Interviewer: How can a nanobody grip a site that mixes greasy side chains, charges and exposed backbone across helices, loops and strands? The target is a replication-relaxation family protein from Bacillaceae.

Target: MRMVTMNQRQMQILDSLSNLEILTRSQIQTLHNTKSTRNTNFIMQSLKPYTRSIRLKENAYYLNKKGAELTGAKRQFRVNEQLTHKLMRNDAYIYFEPHKWLVEQEVKVMNISVKPDAYFVIGNSRHFLEVDNTQKWNVNVKKMKYYRKLKETNAFQQKYGSFPSIVWVIKHESRKDKLMKVADELELNINVYVHDEII

Starting nanobody: QLQLVETGGGLVKPGGSLRLSCVVSGFTLSDFAMAWVRQAPGKELEWVSSITRRAKRTYYEDSVKGRFTISTDNAKNTLYLQMSSLKPEDTAVYYCARINVFSDGLDYWGQGTQVTVSS

Backbone model:
Amino acid sequence: MRMVTMNQRQMQILDSLSNLEILTRSQIQTLHNTKSTRNTNFIMQSLKPYTRSIRLKENAYYLNKKGAELTGAKRQFRVNEQLTHKLMRNDAYIYFEPHKWLVEQEVKVMNISVKPDAYFVIGNSRHFLEVDNTQKWNVNVKKMKYYRKLKETNAFQQKYGSFPSIVWVIKHESRKDKLMKVADELELNINVYVHDEII
Amino acid sequence: QLQLVETGGGLVKPGGSLRLSCVVSGFTLSDFAMAWVRQAPGKELEWVSSITRRAKRTYYEDSVKGRFTISTDNAKNTLYLQMSSLKPEDTAVYYCARINVFSDGLDYWGQGTQVTVSS
Repeated sequence: MRMVTMNQRQMQILDSLSNLEILTRSQIQTLHNTKSTRNTNFIMQSLKPYTRSIRLKENAYYLNKKGAELTGAKRQFRVNEQLTHKLMRNDAYIYFEPHKWLVEQEVKVMNISVKPDAYFVIGNSRHFLEVDNTQKWNVNVKKMKYYRKLKETNAFQQKYGSFPSIVWVIKHESRKDKLMKVADELELNINVYVHDEII
Repeated sequence: QLQLVETGGGLVKPGGSLRLSCVVSGFTLSDFAMAWVRQAPGKELEWVSSITRRAKRTYYEDSVKGRFTISTDNAKNTLYLQMSSLKPEDTAVYYCARINVFSDGLDYWGQGTQVTVSS
């Protein structure tokens, strides 16, 4: 069997793409300290046998079939309408630098089920992430009601001593006050970030 | 292969200080988030402190905040825990560990070093 020869940084970039699904050149540059646009582009050219790209304001990269096989990726990204949503999620990952980051993991207690965009941990603090790129308002309210039901089970309070805060990343500040009002009515602890403030 | 070796434990009186070291081989320390965890006799494993990739941020359990300092020396590929104002309740075996950010748990652990705080 022929062994694949790649250096440690090349494998780390492919592993990031496996876990985060899609990353812009800027996100790769930040995550992997590749220093410059030119050097990042050079490295990504070398990874072309394992990746595909799509041109946005800059290139965004994801694994092809070979790259997914090499890394053991659980999900193979396909370009669709969720592209911007996932890039915003990944900006939150870069911003918060968590110790744990579980992407789209279902949280199920009895018959209550929620699928946050991410579950993450910083120190002893636990958080659910919700990204609102272009969601209808009623989707946000429904999600909060499900989080309230999950809190009412006491499962997290019994296991960890508290219920996670909910971090909402929104595109435009105009939704911030509405989110805070609904969360207050539902007795949920949320923190709202405008996407431009965390990039 | 990947190896984490803790040293620097020992017996110290209350109010004293120790510096734990974790020498890492098989990977570049600064590329990964790292943690110190501890286990006191008869208790569960407890998170103590963490440091992010590139040492950009550090985090501490409330009971050690202000007394303990996590740091790295990338030239020596070594993680440190500086412990000051030690208390009897700090008595434990201390482990360094590499954090797996995208899964539950820790990837690799050292063998641990005993810290005993006693009169």

Designer: It has to cover the greasy patches while giving polar groups partners to replace water. All structures and binding effects here come from computer modelling, not measurement. Numbering runs sequentially along each chain, without an antibody scheme.

Interviewer: Each step mutates the baseline, the best binder so far. Describe how D31->H/T52->Y binds compared with the start.

Designer: Binder D31 rests against target Q12, and T52 grazes target E97. Predicted binding is weaker. No reliable pose emerges, so contacts cannot explain why.

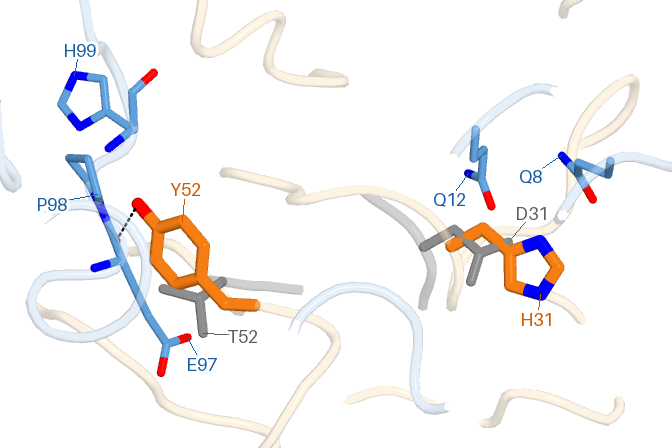
D31->H/T52->Y near target Q12, E97 and H99, with old side chains gray, new ones orange and target residues blue. Each close-up shows one of several predicted models, with close polar atoms joined by dashes; the text follows the consensus of the predictions, so the two can differ.

Interviewer: Does D31->N/N100->R/S103->I strengthen the hold?

Designer: D31 meets target Q12, while in the CDR3 loop N100 brushes target H99 and S103 brushes target K100 and L102. No, predicted binding gets far weaker. The pose is uncertain, and no single mutation can be blamed.

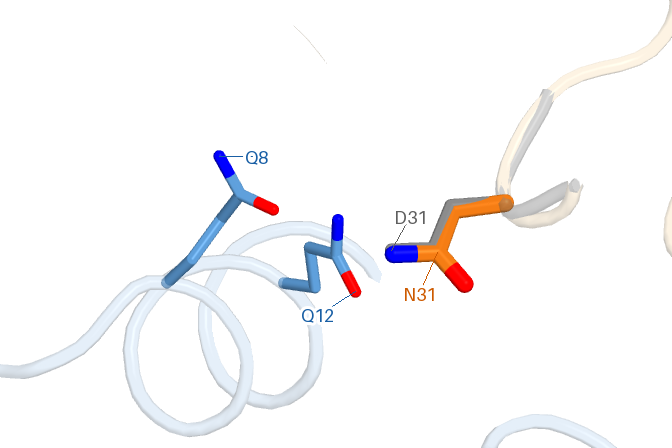
D31->N overlaid on the earlier pose, near target Q8 and Q12.

Interviewer: How does A33->H look for binding?

Designer: A33, in CDR1, has no steady partner. The prediction is promising: binding improves, making this the baseline. H33 hydrogen-bonds to the backbone of target P98, though binder S50 stops resting on target H99. Histidine probably reaches a polar group that alanine cannot satisfy.

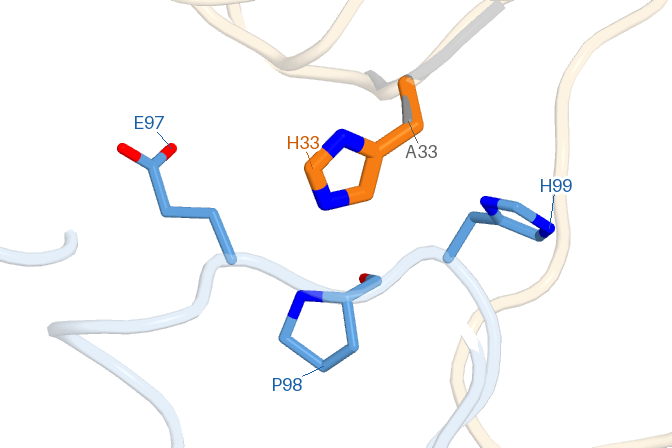
A33->H beside target E97, P98 and H99.

Interviewer: How does Y59->F/F102->I compare with that baseline?

Designer: Y59 lies against target I122 and G123, and F102 nestles among target N19, L20, Y93 and W101. The variant is predicted to bind far more weakly, with no dependable pose. Losing the tyrosine hydroxyl, the ring at 102, or both could be responsible.

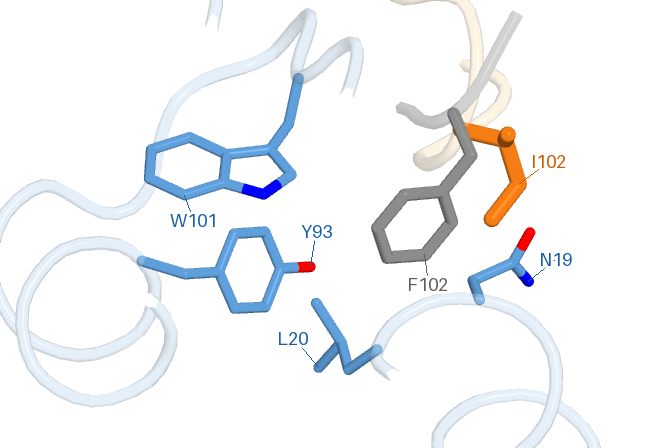
F102->I overlaid on the earlier pose, among target N19, L20, Y93 and W101.

Interviewer: Does G26->L tighten the grip?

Designer: G26 only skims target Q8. No, computed binding stays roughly where it was. Leucine also just skims that glutamine, so its bulk apparently buries little, and it is not kept.

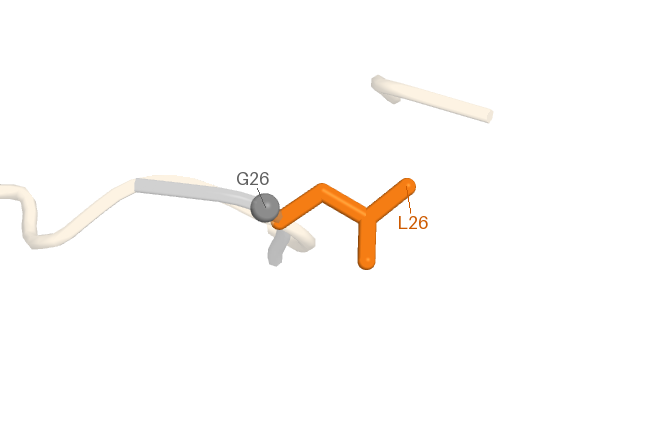
G26->L, with no target residue close enough to draw.

Interviewer: How does F32->W/R54->S look?

Designer: F32 grazes target Q12, and R54, in CDR2, hydrogen-bonds to the backbone of target L31. Unremarkable: predicted binding is about unchanged, and the baseline stands.

W32 remains peripheral. Binder S54 hydrogen-bonds to target E97 and binder T52 leans on it, while binder R57 bonds to the backbone of target Y95 and F96. Binder K56 loses its salt bridge to target E97, so gains and losses may cancel.

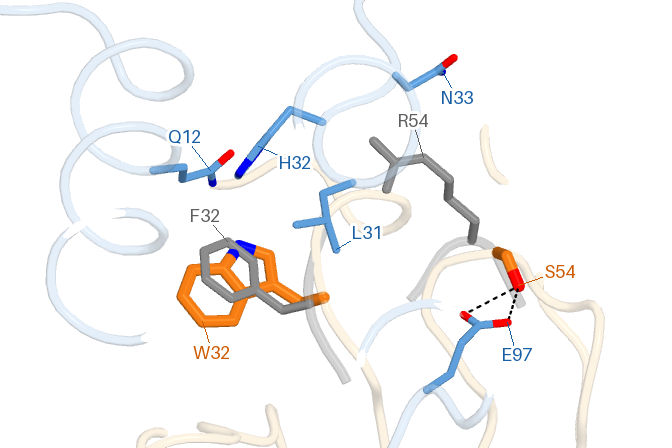
F32->W/R54->S near target Q12, L31 and E97.

Interviewer: Describe how R53->G binds.

Designer: R53 hydrogen-bonds to the backbone of target L31. The variant is predicted to bind more tightly and becomes the baseline. Glycine itself hardly reaches target E97, but binder T52 now presses against that glutamate and hydrogen-bonds to it. Binder R54 bonds to the backbone of target I94, and binder K56 loses its salt bridge. Removing the long side chain may let CDR2 settle better.

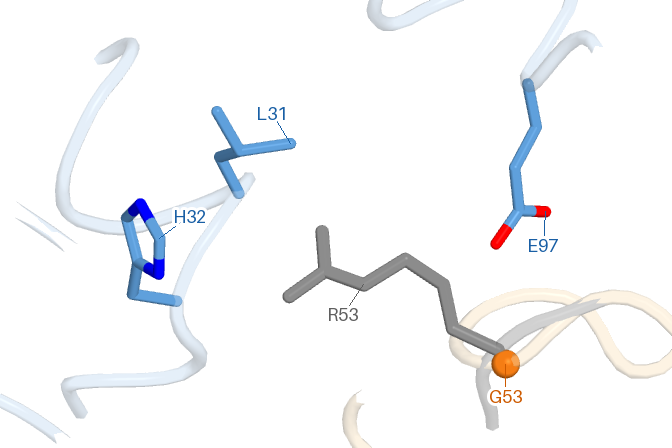
R53->G near target L31, H32 and E97.

Interviewer: Does L29->I/H33->A/G53->R strengthen binding?

Designer: L29 has no steady contact, H33 engages target E97 and P98, and G53 skims target E97. No, modelled binding gets far weaker. Neither I29 nor A33 holds a partner. R53 hydrogen-bonds to target Y93, but binder R54 loses its bonds to target I94 and E97. Undoing both earlier gains is the likely cause.

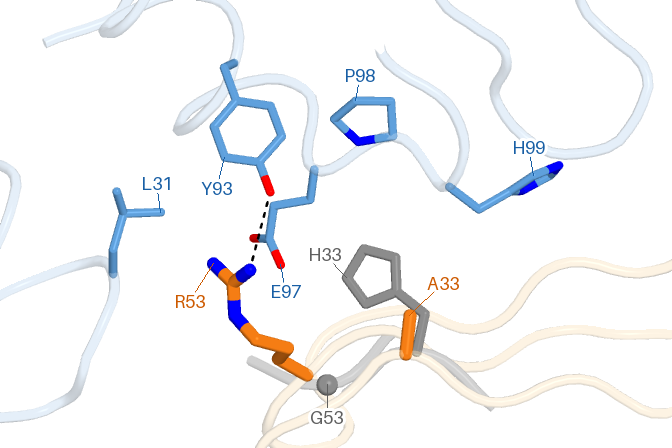
H33->A/G53->R near target L31, Y93, E97 and P98.

Interviewer: How does R54->E look?

Designer: R54 lies against target T30, L31 and E97, bonds to the backbone of target I94, and uses its own backbone to bond with that E97. Poor: predicted binding deteriorates sharply. Glutamate merely brushes target N33, and binder S50 loses a hydrogen bond to target H99.

A carboxylate cannot donate to a backbone carbonyl, and target E97 may repel it. Serine's earlier tolerance could reflect its neutrality, or the different loop arrangement with binder R53 present.

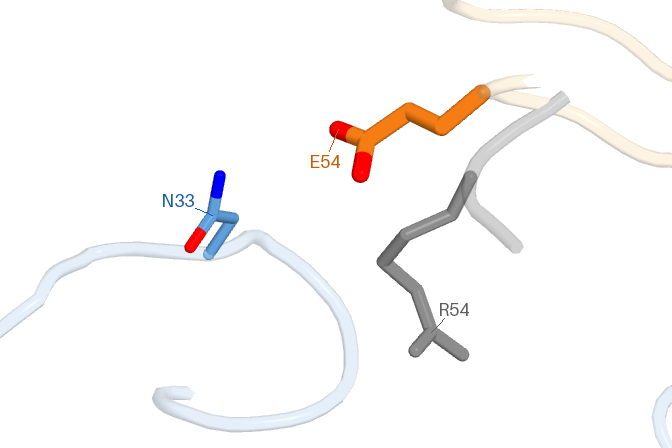
R54->E near target N33, with the old binder overlaid on the new pose.

Interviewer: Describe G53->K against the baseline.

Designer: G53 makes only glancing contact with target E97. The variant is expected to bind more weakly. Lysine bonds to the backbone of target L31, as the original arginine does, but binder H33 loses its packing against target E97, and binder T52 its hydrogen bond there. A long, positive side chain here seems to cost its neighbours more than it contributes.

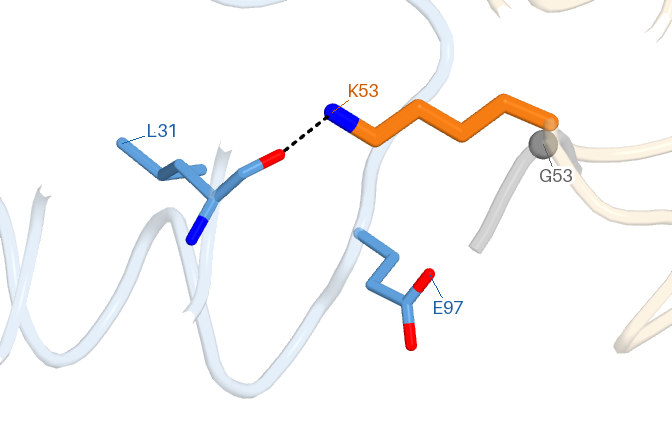
G53->K near target L31 and E97.

Interviewer: Does V101->I strengthen the hold?

Designer: V101 sits against target Y93, H99, K100 and W101, pairing backbone to backbone with that tryptophan. No, predicted binding gets weaker. Isoleucine keeps the hydrogen bond but loses the packing against target W101, suggesting that the extra carbon fits awkwardly.

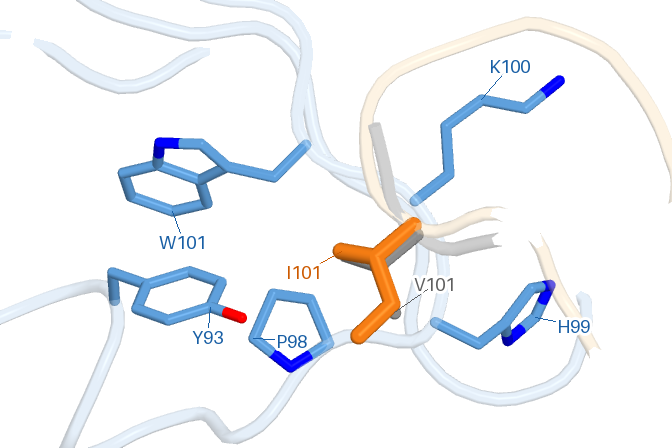
V101->I among target Y93, H99, K100 and W101.

Interviewer: How does R54->G/R57->K/D104->G look?

Designer: R54 engages target T30, L31, I94 and E97. R57 bonds to the backbone of target Y95 and F96, and D104 forms a salt bridge with target K100. Poor: computed binding deteriorates greatly. G54 has no steady partner, and K57 and G104 retain only faint contacts. The lost polar anchors probably explain it, though this step cannot separate their contributions.

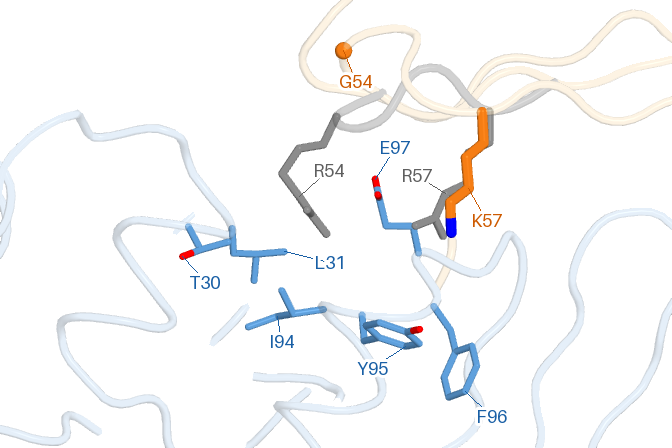
R54->G/R57->K near target T30, I94, Y95, F96 and E97.

Interviewer: Describe how G26->S binds.

Designer: In this baseline, the backbone of G26 hydrogen-bonds to target Q8. The variant is predicted to bind much as the baseline does, and is not kept. Serine only grazes target Q8, so that bond seems dispensable.

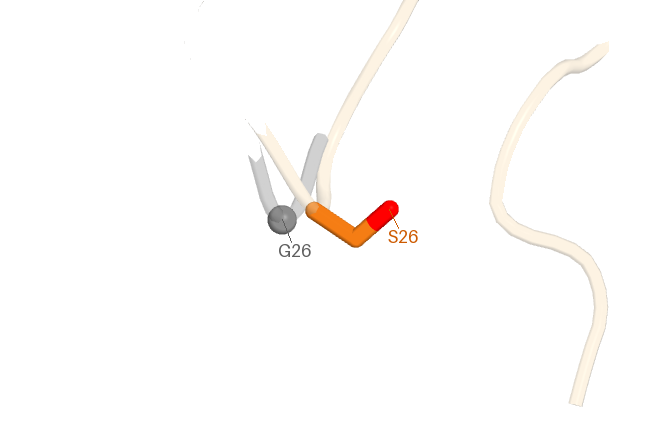
G26->S, with no target residue within drawing range.

Interviewer: Does A55->V/Y59->T/N100->G improve the grip?

Designer: The backbone of A55 bonds to target E97, Y59 covers target H99, I122 and G123, and N100 brushes target H99. No, predicted binding is far weaker, with no trustworthy pose. Losing the tyrosine's broad face is plausible as a cause, but is not isolated.

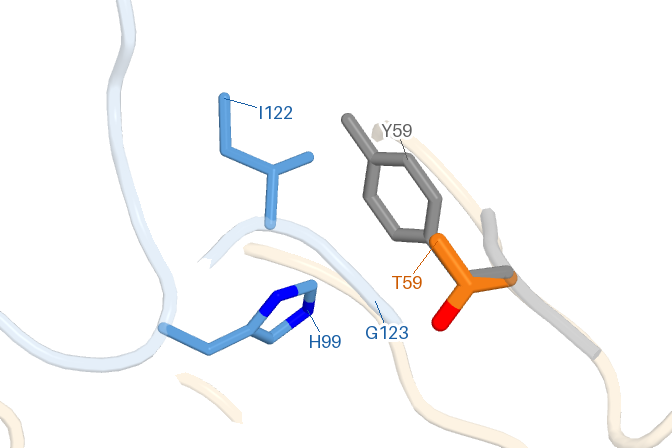
Y59->T near target H99, I122 and G123.

Interviewer: How does F32->Y/A55->L look?

Designer: F32 skims target Q12, and A55 has that backbone bond to target E97. Promising: predicted binding improves, and both mutations join the baseline. Y32 still touches lightly. L55 keeps the bond and adds packing against target E97, while binder R54 gives up its own packing there. Leucine may cover the glutamate's carbon stem, although either mutation could carry the gain.

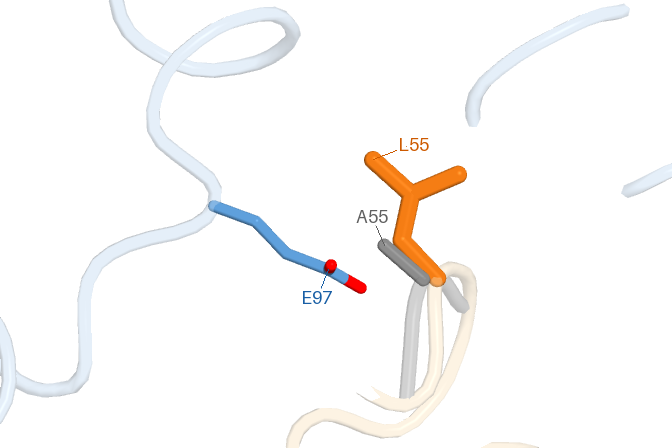
A55->L beside target E97.

Interviewer: Describe how F27->Y/S103->G/L106->Y compares.

Designer: F27 grazes target Q8, S103 grazes target K100 and L102, and L106 has no steady partner. The variant is predicted to bind more tightly and is kept. Y27 and G103 remain marginal, Y106 has no lasting contact, and binder R54 stops resting on target L31. The contacts do not explain this gain.

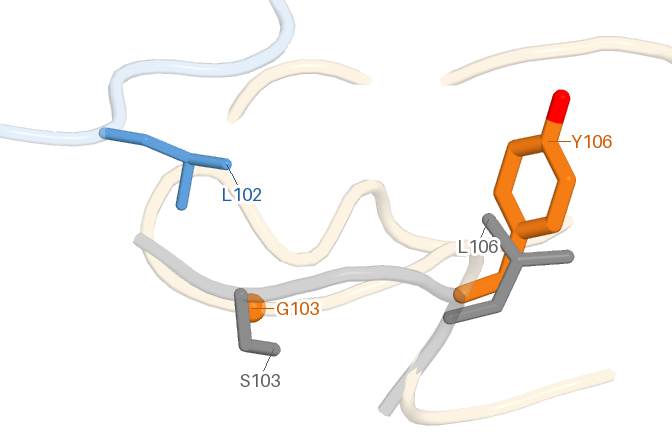
S103->G/L106->Y near target L102.

Interviewer: Which design comes out best overall?

Designer: That one, carrying F27->Y/F32->Y/A33->H/R53->G/A55->L/S103->G/L106->Y. It is predicted to bind far better than the start, with a confidently modelled interface in which binder D31 and Y32 both hydrogen-bond to target Q12.

Final nanobody: QLQLVETGGGLVKPGGSLRLSCVVSGYTLSDYHMAWVRQAPGKELEWVSSITGRLKRTYYEDSVKGRFTISTDNAKNTLYLQMSSLKPEDTAVYYCARINVFGDGYDYWGQGTQVTVSS

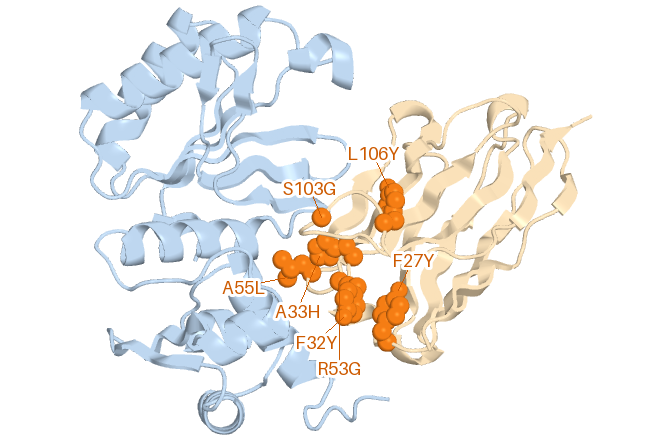
The final complex, with the target pale blue, the binder pale orange and side chains differing from the start as orange spheres.

Interviewer: So what does this target want from a binder?

Designer: The predictions favor hydrogen bonds to the target backbone from I94 to P98, supplied by binder H33, R54 and R57. They favor surrounding target E97 with binder T52 and L55, with glycine at binder position 53 apparently making room.

In CDR3, they favor compact V101 paired with target W101, aromatic F102 against target L20 and Y93, and acidic D104 opposite target K100. Aromatic binder W47 and Y59 cover the loop around target G123. Several of these preferences rest only on contacts or combined mutations.

In the binder, the predictions argue against long, positive side chains at 53, glutamate at 54, isoleucine at 101, and stripping several anchors at once.